# Substitutions in a minibinder against a putative enzyme related to lactoylglutathione lyase

The target is a putative enzyme related to lactoylglutathione lyase, from Micrococcales.

Target sequence: MLMERGRSTASIETRSALDASLRRYPSEDSISLQVRDLPASAAFYEKHLGFARQAGPPHAVVFDTTPAAFAVRAPLPGVDLDAVPQLGLGVGVWLHAPDAQGVHDALVADGVPITSAPVDGPFGRTFTFADPDGYQITLHSRA

Starting binder sequence: MEFIETFKRDENTSIQIIKYKKFILIIVENKKKGISIIPLYATPDLILKIKNEKLLEKMVKEWYEFFKKWFKNR

Here is the predicted structure of the unmutated complex.
């Protein structure tokens, strides 16, 4: 999963021309979370994790992350998110943040719940927070 | 996607290593706590450690010990 800040511009023609070639056979893997308020959730990830949007379907916001695109989306038909006691239970969402401690401190300052305090380990500084819908997101600082 | 290896660490926990594009994906499955996927850049240093049996086993042991504590606190 690529969460690098400051995407390189060394290949100034690369995105447009390369995207046209790749889109002939799009087979992008993605991880998407169904969220209650799509604009609010998208803004949350942009603000706190620095994600940039990329092209995607109208009912989702797909972020420019690697190796798989991280996305938030409107609930699928028939899904009642309020009927689920803990959204995302059973799946650990791990995203890379080079400055995990800095992101943690900003989240605390904005009142975002920290569900696991920062610890150091083989994946760098690692902690877990709850997003607006209660999904637990783990950030780690090892590139 | 290139499969590298799977390590069964205890009755509940397995760790799988996959190379995907420029990443090494660490997939940690615990039968009771769920699945985590941790992408790491496939740096030359990491690749060399993965290709050396003793270094790989040491890394996997470190990952397992971390996740044992991690799952205990969740």
């Amino acid at each position: 999963m690529l969460m690098e800040r400051g995407r390189s511009t060394a290949s100034i023609e690369t995105r447009s021309a390369l995207d046209a070639s790749l889109r002939r056979y799009p087979s992008e893997d993605s991880i998407s979370l169904q969220v209650r308020d799509l604009p609010a959730s998208a803004a949350f990830y942009e603000k706190h994790l620095g994600f940039a949007r990329q092209a995607g379907p109208p009912h989702a916001v797909v972020f420019d992350t690697t190796p798989a695109a991280f996305a938030v989306r409107a609930p699928l038909p028939g899904v009642d998110l309020d009927a689920v006691p803990q959204l995302g239970l059973g799946v650990g969402v791990w995203l890379h943040a080079p400055d995990a401690q800095g992101v943690h401190d900003a989240l605390v300052a904005d009142g975002v719940p920290i569900t696991s305090a920062p610890v150091d380990g083989p994946f760098g500084r690692t902690f877990t927070f709850a997003d607006p819908d209660g999904y637990q997101i783990t950030l780690h600082s090892r590139a | 996607m290139e499969f590298i290896e799977t390590f069964k660490r205890d009755e509940n926990t397995s760790i799988q290593i996959i190379k995907y594009k420029k990443f090494i994906l660490i997939i940690v499955e615990n039968k009771k706590k769920g699945i985590s996927i941790i992408p790491l850049y496939a740096t030359p240093d990491l690749i060399l450690k993965i290709k050396n049996e003793k270094l790989l086993e040491k890394m996997v042991k470190e990952w397992y010990e971390f996740f044992k504590k991690w799952f205990k606190n969740r």

Every structure and binding outcome described here comes from computation rather than experimental measurement.

## Phe23Ile/Glu62Met

Swapping in Phe23Ile/Glu62Met is predicted to give a weaker binder than the starting design, which remains the incumbent. Binder Phe23, on strand 3, rests against target Thr66 and Pro67, while binder Glu62, on helix 2, only grazes target Pro122. The candidate cannot be placed reliably on the target, so its contacts are unknown and the loss cannot be assigned to either substitution.

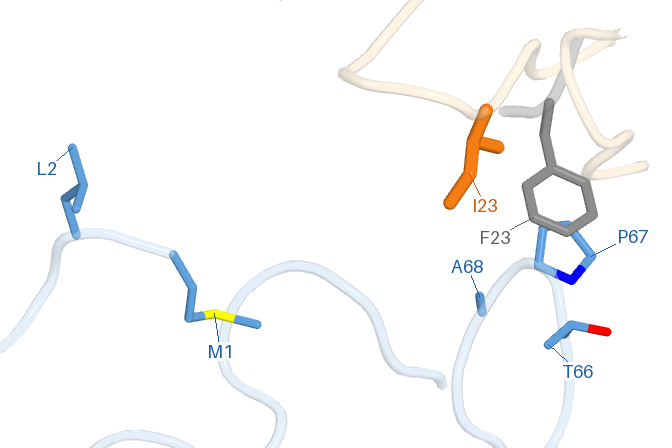
Phe23Ile near target Thr66, Pro67 and Ala68, with the old side chain in gray, the new one in orange and target residues in blue. Only one of the repeated predictions is pictured each time, with dashes for its possible hydrogen bonds; the discussion ignores those that don't recur across predictions.

## Glu62Leu

In terms of predicted binding, Glu62Leu alone makes the binder far inferior to the incumbent, and it is dropped. The glutamate has only marginal contact with target Pro122, yet the leucine variant yields no dependable complex. The contacts do not explain so large an effect, although this helical position may prefer a polar side chain.

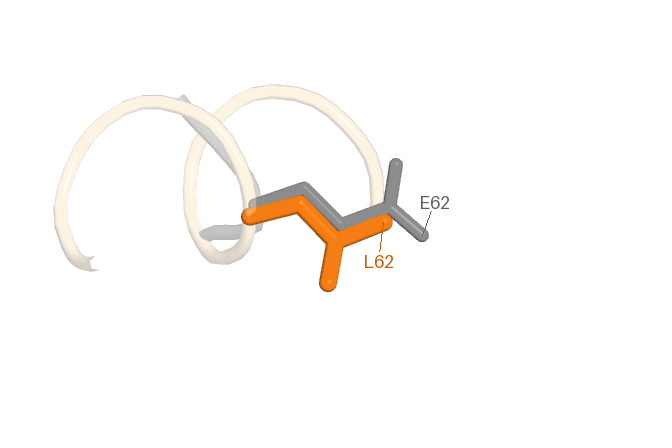
Glu62Leu, superposed on the incumbent's pose, with no target residue near enough to be drawn.

## Arg74Gln

According to the model, Arg74Gln likely enhances binding, and this candidate becomes the incumbent. The binder's C-terminal arginine forms hydrogen bonds with target Ser116, Thr128 and Gln136. Glutamine keeps only the bond to Ser116, and the binder shifts on the target. The shorter, neutral side chain may allow a better overall fit, since the local loss of hydrogen bonds would not itself suggest a gain.

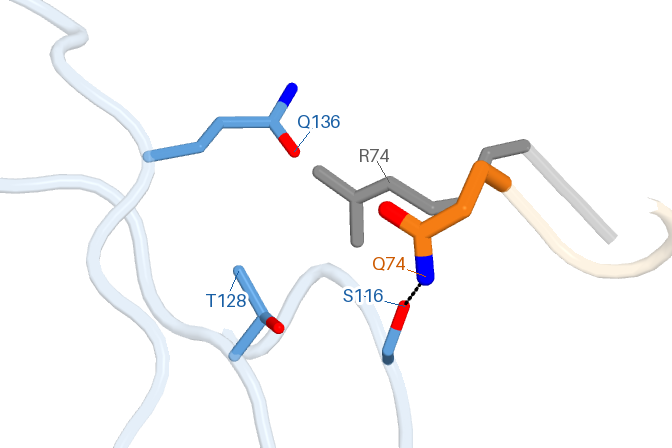
Arg74Gln with target Ser116, Thr128 and Gln136.

## Leu40Phe/Phe67Ile

With Leu40Phe/Phe67Ile present, the binder's hold on the target is expected to loosen greatly, and the incumbent stays. Binder Leu40, on strand 4, lies against target Phe123 and Arg142, and binder Phe67, on helix 2, meets target Trp94 and Phe123. No credible binding mode emerges for the candidate. Enlarging one neighbour of Phe123 while shrinking another plausibly spoils the fit around its ring, though either change could be responsible.

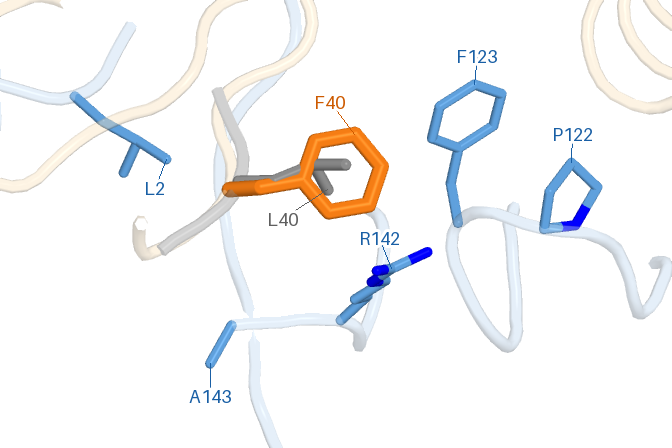
Leu40Phe, superposed on the incumbent's pose, with target Pro122, Phe123, Arg142 and Ala143.

## Ser36Leu/Ile38Val

Checked in silico, Ser36Leu/Ile38Val looks like a major downgrade and is not retained. On binder strand 4, Ser36 touches and hydrogen-bonds to target Trp94, while Ile38 sits against target Trp94, Phe123 and His140. The candidate's position is too uncertain to read contacts from. Leucine cannot make a side-chain hydrogen bond, and valine offers the aromatic rings less surface, so both substitutions may contribute.

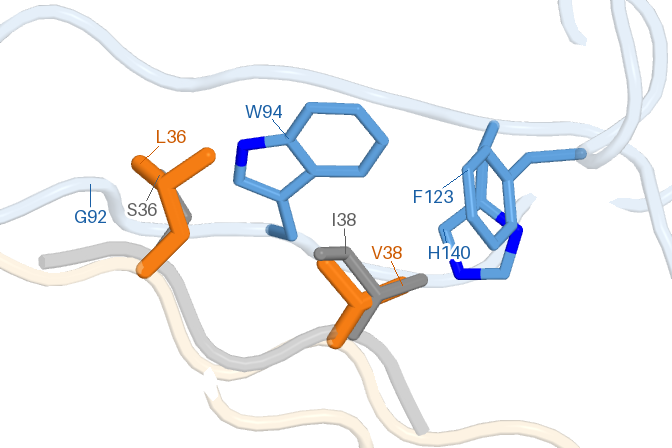
Ser36Leu/Ile38Val with target Gly92, Trp94, Phe123 and His140.

## Ser36Gln/Trp63Tyr

Per the model, binding after Ser36Gln/Trp63Tyr moves sharply upward relative to the incumbent, and both substitutions are carried forward with Arg74Gln. Binder Gln36 preserves the hydrogen bond to target Trp94. Binder Tyr63 covers target Pro122 and Phe123 as the tryptophan does, and adds a hydrogen bond to target Arg142.

The binder also repositions. Its Ile37 gains backbone hydrogen bonds with target Gly92 and Trp94 and contact with Val93, while binder Tyr41, Phe66 and Trp70 give up packing against target Ala143, Thr126 and Ser116, respectively. The longer strand pairing and the bond to Arg142 probably outweigh these losses, but the credit belongs to the substitutions jointly.

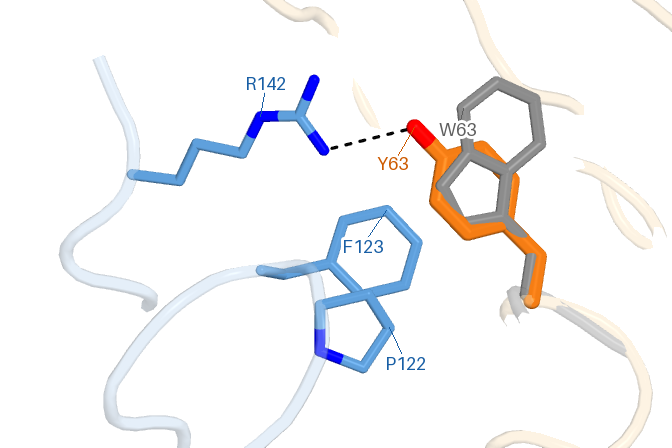
Trp63Tyr with target Pro122, Phe123 and Arg142.

## Glu62Leu/Phe67Glu

Introducing Glu62Leu/Phe67Glu is predicted to leave a much weaker binder, so the incumbent stands. Binder Glu62 now rests on target Pro122, and binder Phe67 on target Trp94 and Phe123; the candidate has no trustworthy placement. A carboxylate is likely a poor replacement for a phenyl ring in this aromatic patch. However, Glu62Leu alone is already damaging in the starting design, so the cost of Phe67Glu cannot be separated.

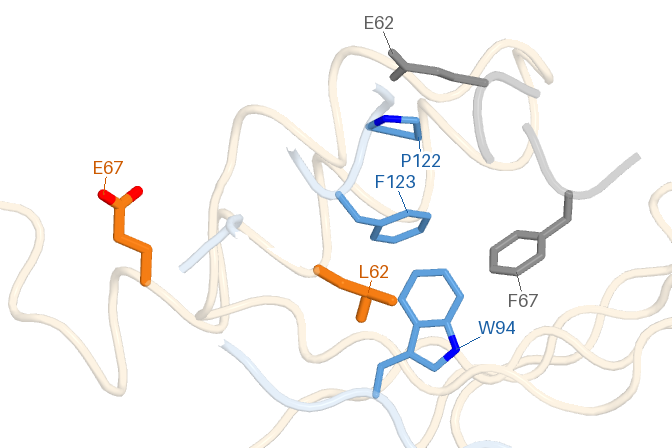
Glu62Leu/Phe67Glu, superposed on the incumbent's pose, with target Trp94, Pro122 and Phe123.

## Lys21Trp/Gln74Thr

For computed binding, Lys21Trp/Gln74Thr makes the candidate markedly inferior to the incumbent, and it is set aside. Both positions lie in binder loops: Lys21 hydrogen-bonds to the backbone of target Pro67, and Gln74 to target Ser116. The model cannot settle on a complex after the change. Bulky tryptophan and short threonine may fail to reproduce the bonds made by these flexible polar side chains.

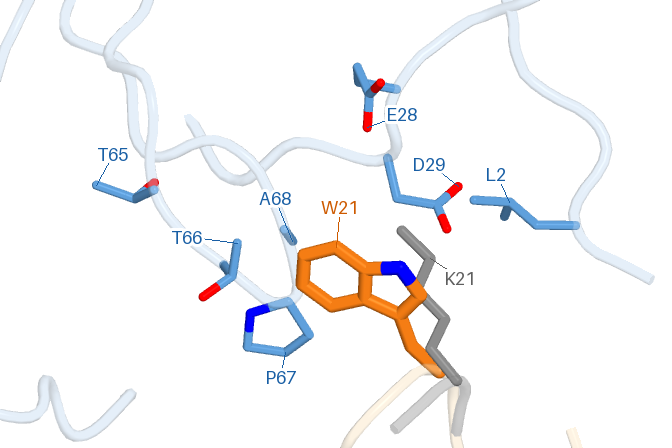
Lys21Trp, superposed on the incumbent's pose, near target Glu28, Asp29, Thr66 and Pro67.

## Glu62Lys/Tyr63Phe

The model indicates that Glu62Lys/Tyr63Phe likely has little effect on binding, and the incumbent is kept. Binder Lys62 makes lighter contact with target Pro122 than the glutamate does. Binder Phe63 still covers target Pro122 and Phe123 but, lacking a hydroxyl, loses the bond to Arg142. Elsewhere, binder Ile38 gains contact with target His140, and binder Gln74 loses its bond to target Ser116. In this combination, neither the negative charge at 62 nor the hydroxyl at 63 appears essential.

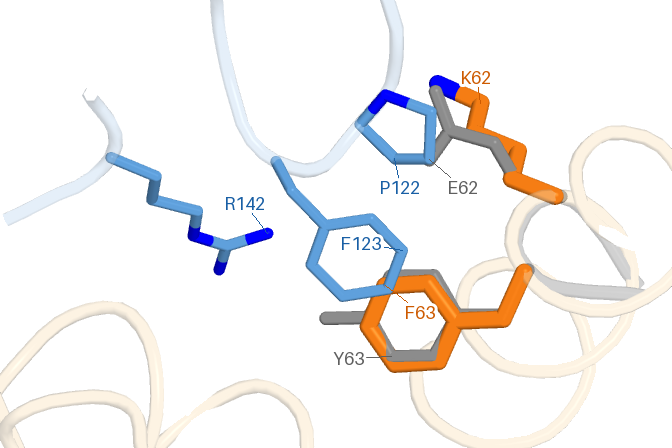
Glu62Lys/Tyr63Phe with target Pro122, Phe123 and Arg142, the incumbent superposed on the candidate's pose.

## Phe23Val

Once Phe23Val is present, the binder's modelled hold loosens, and the substitution is rejected. Phenylalanine spans target Thr66 and Pro67, whereas valine reaches only Pro67. The binder moves, its Tyr20 losing a hydrogen bond to target Asp29 and contact with Pro67, and its Ile37 parting from target Val93. The large ring seems to help seat the binder against this target loop, with consequences beyond its own contacts.

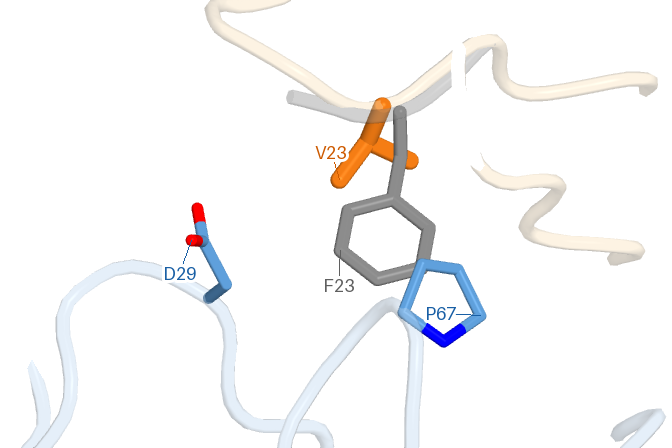
Phe23Val with target Asp29 and Pro67, the incumbent superposed on the candidate's pose.

## Pro39Lys

Assessed computationally, Pro39Lys appears to be a severe downgrade and is not adopted. Binder Pro39, in strand 4, nestles against target Pro67, and the lysine variant finds no convincing orientation. Replacing a compact, rigid ring with a long, charged chain probably disturbs this nonpolar contact, the local backbone shape, or both.

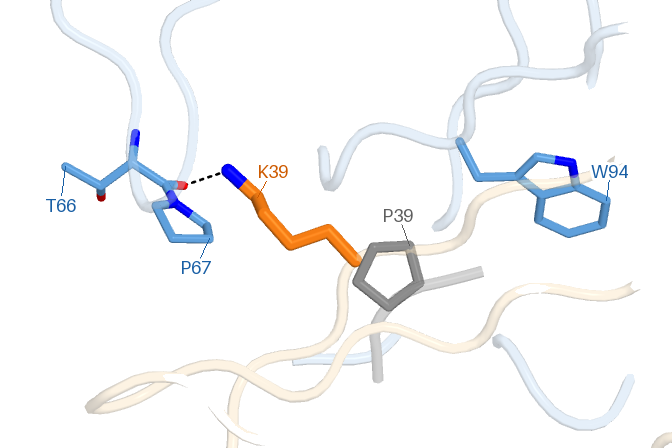
Pro39Lys with target Thr66, Pro67 and Trp94.

## Phe23Ala/Tyr63Arg

Predicted binding after Phe23Ala/Tyr63Arg moves steeply downward, leaving the incumbent in place. Alanine removes the binder ring that meets target Thr66 and Pro67, and arginine replaces the tyrosine that covers target Pro122 and Phe123 and bonds to Arg142. The resulting complex is too uncertain to interpret. Lost aromatic packing at both sites is a reasonable explanation, perhaps compounded by repulsion between binder Arg63 and target Arg142.

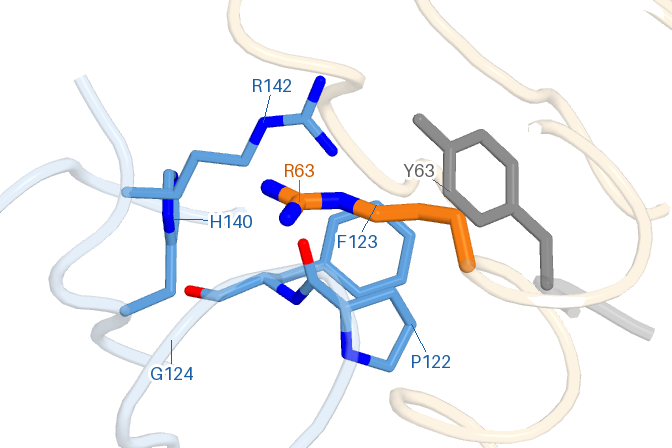
Tyr63Arg, superposed on the incumbent's pose, with target Pro122, Phe123, His140 and Arg142.

## Gln36Trp/Ile37Gln

Swapping in Gln36Trp/Ile37Gln is expected to produce a far weaker binder, and neither substitution is kept. Binder Gln36 hydrogen-bonds to target Trp94, while binder Ile37 pairs with the backbone of target Gly92 and Trp94 and leans on Val93. The candidate lacks a reliable binding mode. Tryptophan may crowd the paired strands, and glutamine gives up the hydrophobic, β-branched character that suits a strand position beside a valine.

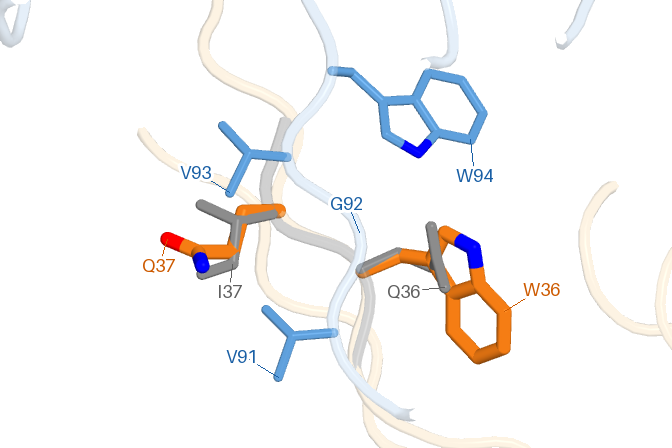
Gln36Trp/Ile37Gln, superposed on the incumbent's pose, with target Val91, Gly92, Val93 and Trp94.

## Gln36Met/Ile37Phe

In modelled binding, Gln36Met/Ile37Phe renders the candidate greatly inferior to the incumbent, which is retained. Binder Met36 touches target Trp94 but lacks glutamine's hydrogen bond. In a shifted complex, binder Phe37 merely brushes target Gly92 and Trp94, without isoleucine's backbone bonds or its contact with target Val93. Disrupted strand pairing is the likely cost, illustrating how side-chain changes can undo bonds made by the backbone.

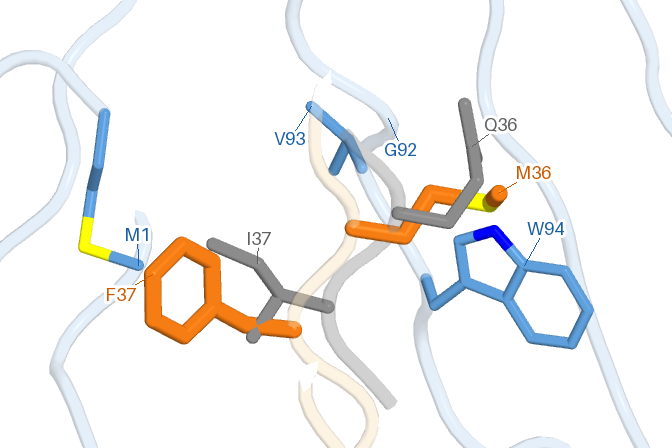
Gln36Met/Ile37Phe with target Met1, Gly92, Val93 and Trp94.

## Gly34Tyr/Ile38Val

By the model's account, Gly34Tyr/Ile38Val likely diminishes binding severely, and the candidate is discarded. Binder Gly34 skims target Gly90, and binder Ile38 lies against target Trp94 and Phe123. No new contacts can be assigned with confidence. Tyrosine may not fit where glycine sits. Ile38Val also occurs in the unfavorable Ser36Leu/Ile38Val candidate, which casts suspicion on the smaller side chain without isolating its effect.

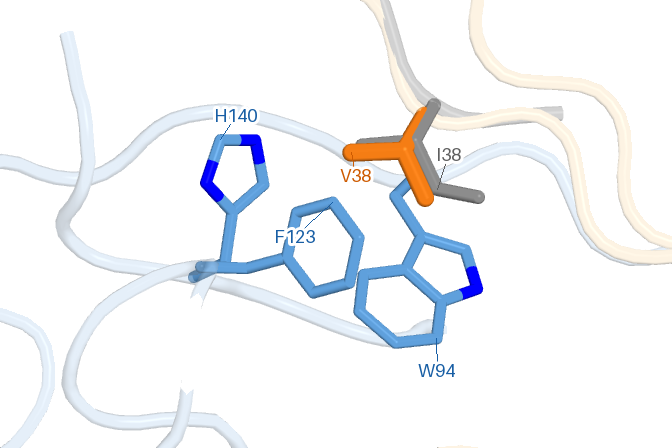
Ile38Val, superposed on the incumbent's pose, with target Trp94, Phe123 and His140.

## Ile35Leu/Leu40Ile

With Ile35Leu/Leu40Ile in place, the predicted grip on the target slackens greatly, and the incumbent is unchanged. Binder residue 35 keeps its backbone bonds to target Gly90 and Gly92, and binder residue 40 still meets target Phe123 and Arg142. The binder nevertheless shifts, separating its Ile37 from target Val93 and its Glu62 from target Pro122. These modest losses only partly explain the outcome. Because both substitutions preserve size, side-chain branching appears to matter at one or both positions.

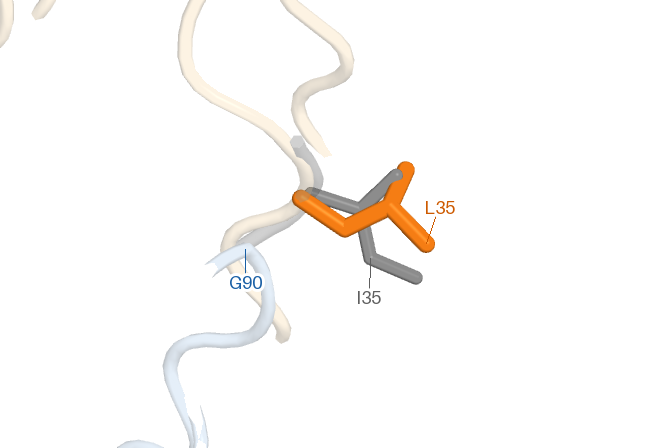
Ile35Leu with target Gly90, the incumbent superposed on the candidate's pose.

## Arg9Leu/Tyr41Lys

Evaluated in silico, Arg9Leu/Tyr41Lys looks like an upgrade and becomes the incumbent. Arg9, on binder strand 1, has no persistent target contact, whereas Leu9 settles against target Met3. Binder residue 41 stays peripheral, trading a faint contact with target Ala143 for one with Pro67.

In the shifted complex, strand 1 gains contacts along the target's N-terminal segment. Binder Glu5 forms a salt bridge with target Arg7, binder Thr6 pairs with the backbone of target Gly6, and binder Phe7 joins Leu9 at target Met3. Meanwhile, binder Tyr20 releases target Asp29 and Pro67, and binder Phe23 leaves target Thr66. A hydrophobic partner for Met3 plausibly encourages this arrangement, although neither substitution is tested alone.

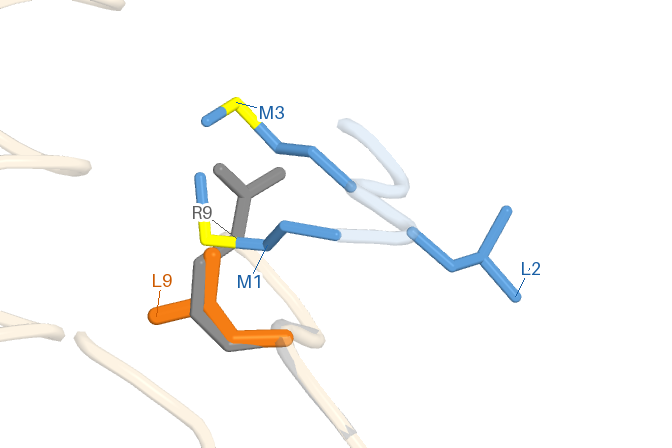
Arg9Leu with target Met1, Leu2 and Met3, the previous incumbent superposed on the candidate's pose.

## Ile4Glu/Lys8Arg

Per the model, binding after Ile4Glu/Lys8Arg moves neither clearly up nor down, so the incumbent remains. Binder Ile4 contacts target Arg15, and binder Lys8 lies against target Glu4 and pairs with its backbone; neither replacement maintains a stable contact. Binder Glu5 also loses its salt bridge to target Arg7, and binder Ile18 leaves target Leu18, while binder Phe23 gains contact with target Asp29. The contacts do not explain why these losses are tolerated.

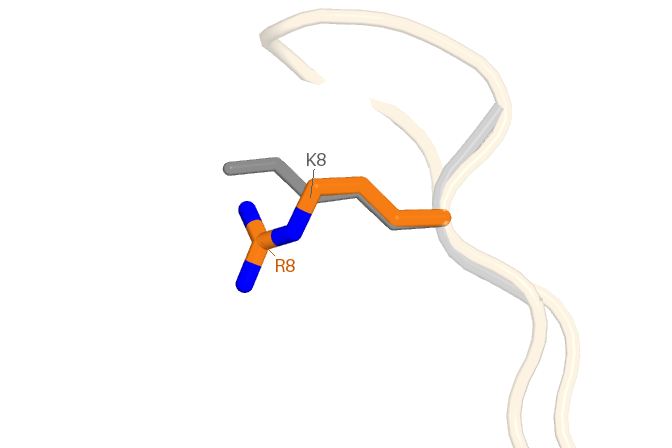
Lys8Arg, with the incumbent superposed on the candidate's pose and no target residue near enough to be drawn.

## Arg9Leu/Ser36Gln/Tyr41Lys/Trp63Tyr/Arg74Gln

The best design of the series carries these five substitutions. Its predicted binding is far better than that of the starting design, and its interface is modelled with confidence.

Final binder sequence: MEFIETFKLDENTSIQIIKYKKFILIIVENKKKGIQIIPLKATPDLILKIKNEKLLEKMVKEYYEFFKKWFKNQ

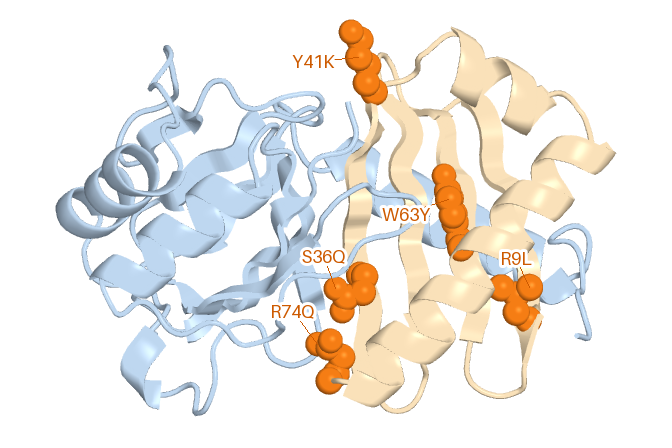
The whole final complex, with the target in pale blue, the binder in pale orange and side chains that differ from the start as orange spheres.

The predictions favor a binder whose strand 4 pairs with target Gly90 through Trp94, using the backbones of binder Ile35 and Ile37. Between them, binder position 36 does best with a hydrogen-bonding side chain such as glutamine. Candidates with leucine, methionine or tryptophan there all fare poorly, though each carries a second substitution.

Around this pairing, the model prefers closely fitted hydrophobic side chains. Binder Ile38, Leu40, Tyr63, Phe66, Phe67 and Trp70 cover the patch formed by target Trp94, Pro122 and Phe123, while binder Phe23 and Pro39 meet the target loop at Pro67. At binder position 63, an aromatic ring seems to matter more than the hydroxyl. Toward the edges, the favored binder has leucine at 9 beside target Met3, glutamine at 74 beside target Ser116, and a charged residue at 62.

The substitutions most clearly disfavored by the predictions, because each is tested alone, are Glu62Leu, Pro39Lys and Phe23Val. Paired substitutions further argue against placing charges at binder positions 63 and 67, and against altering the size or branching of the hydrophobic residues of strand 4, even when the exchange looks conservative.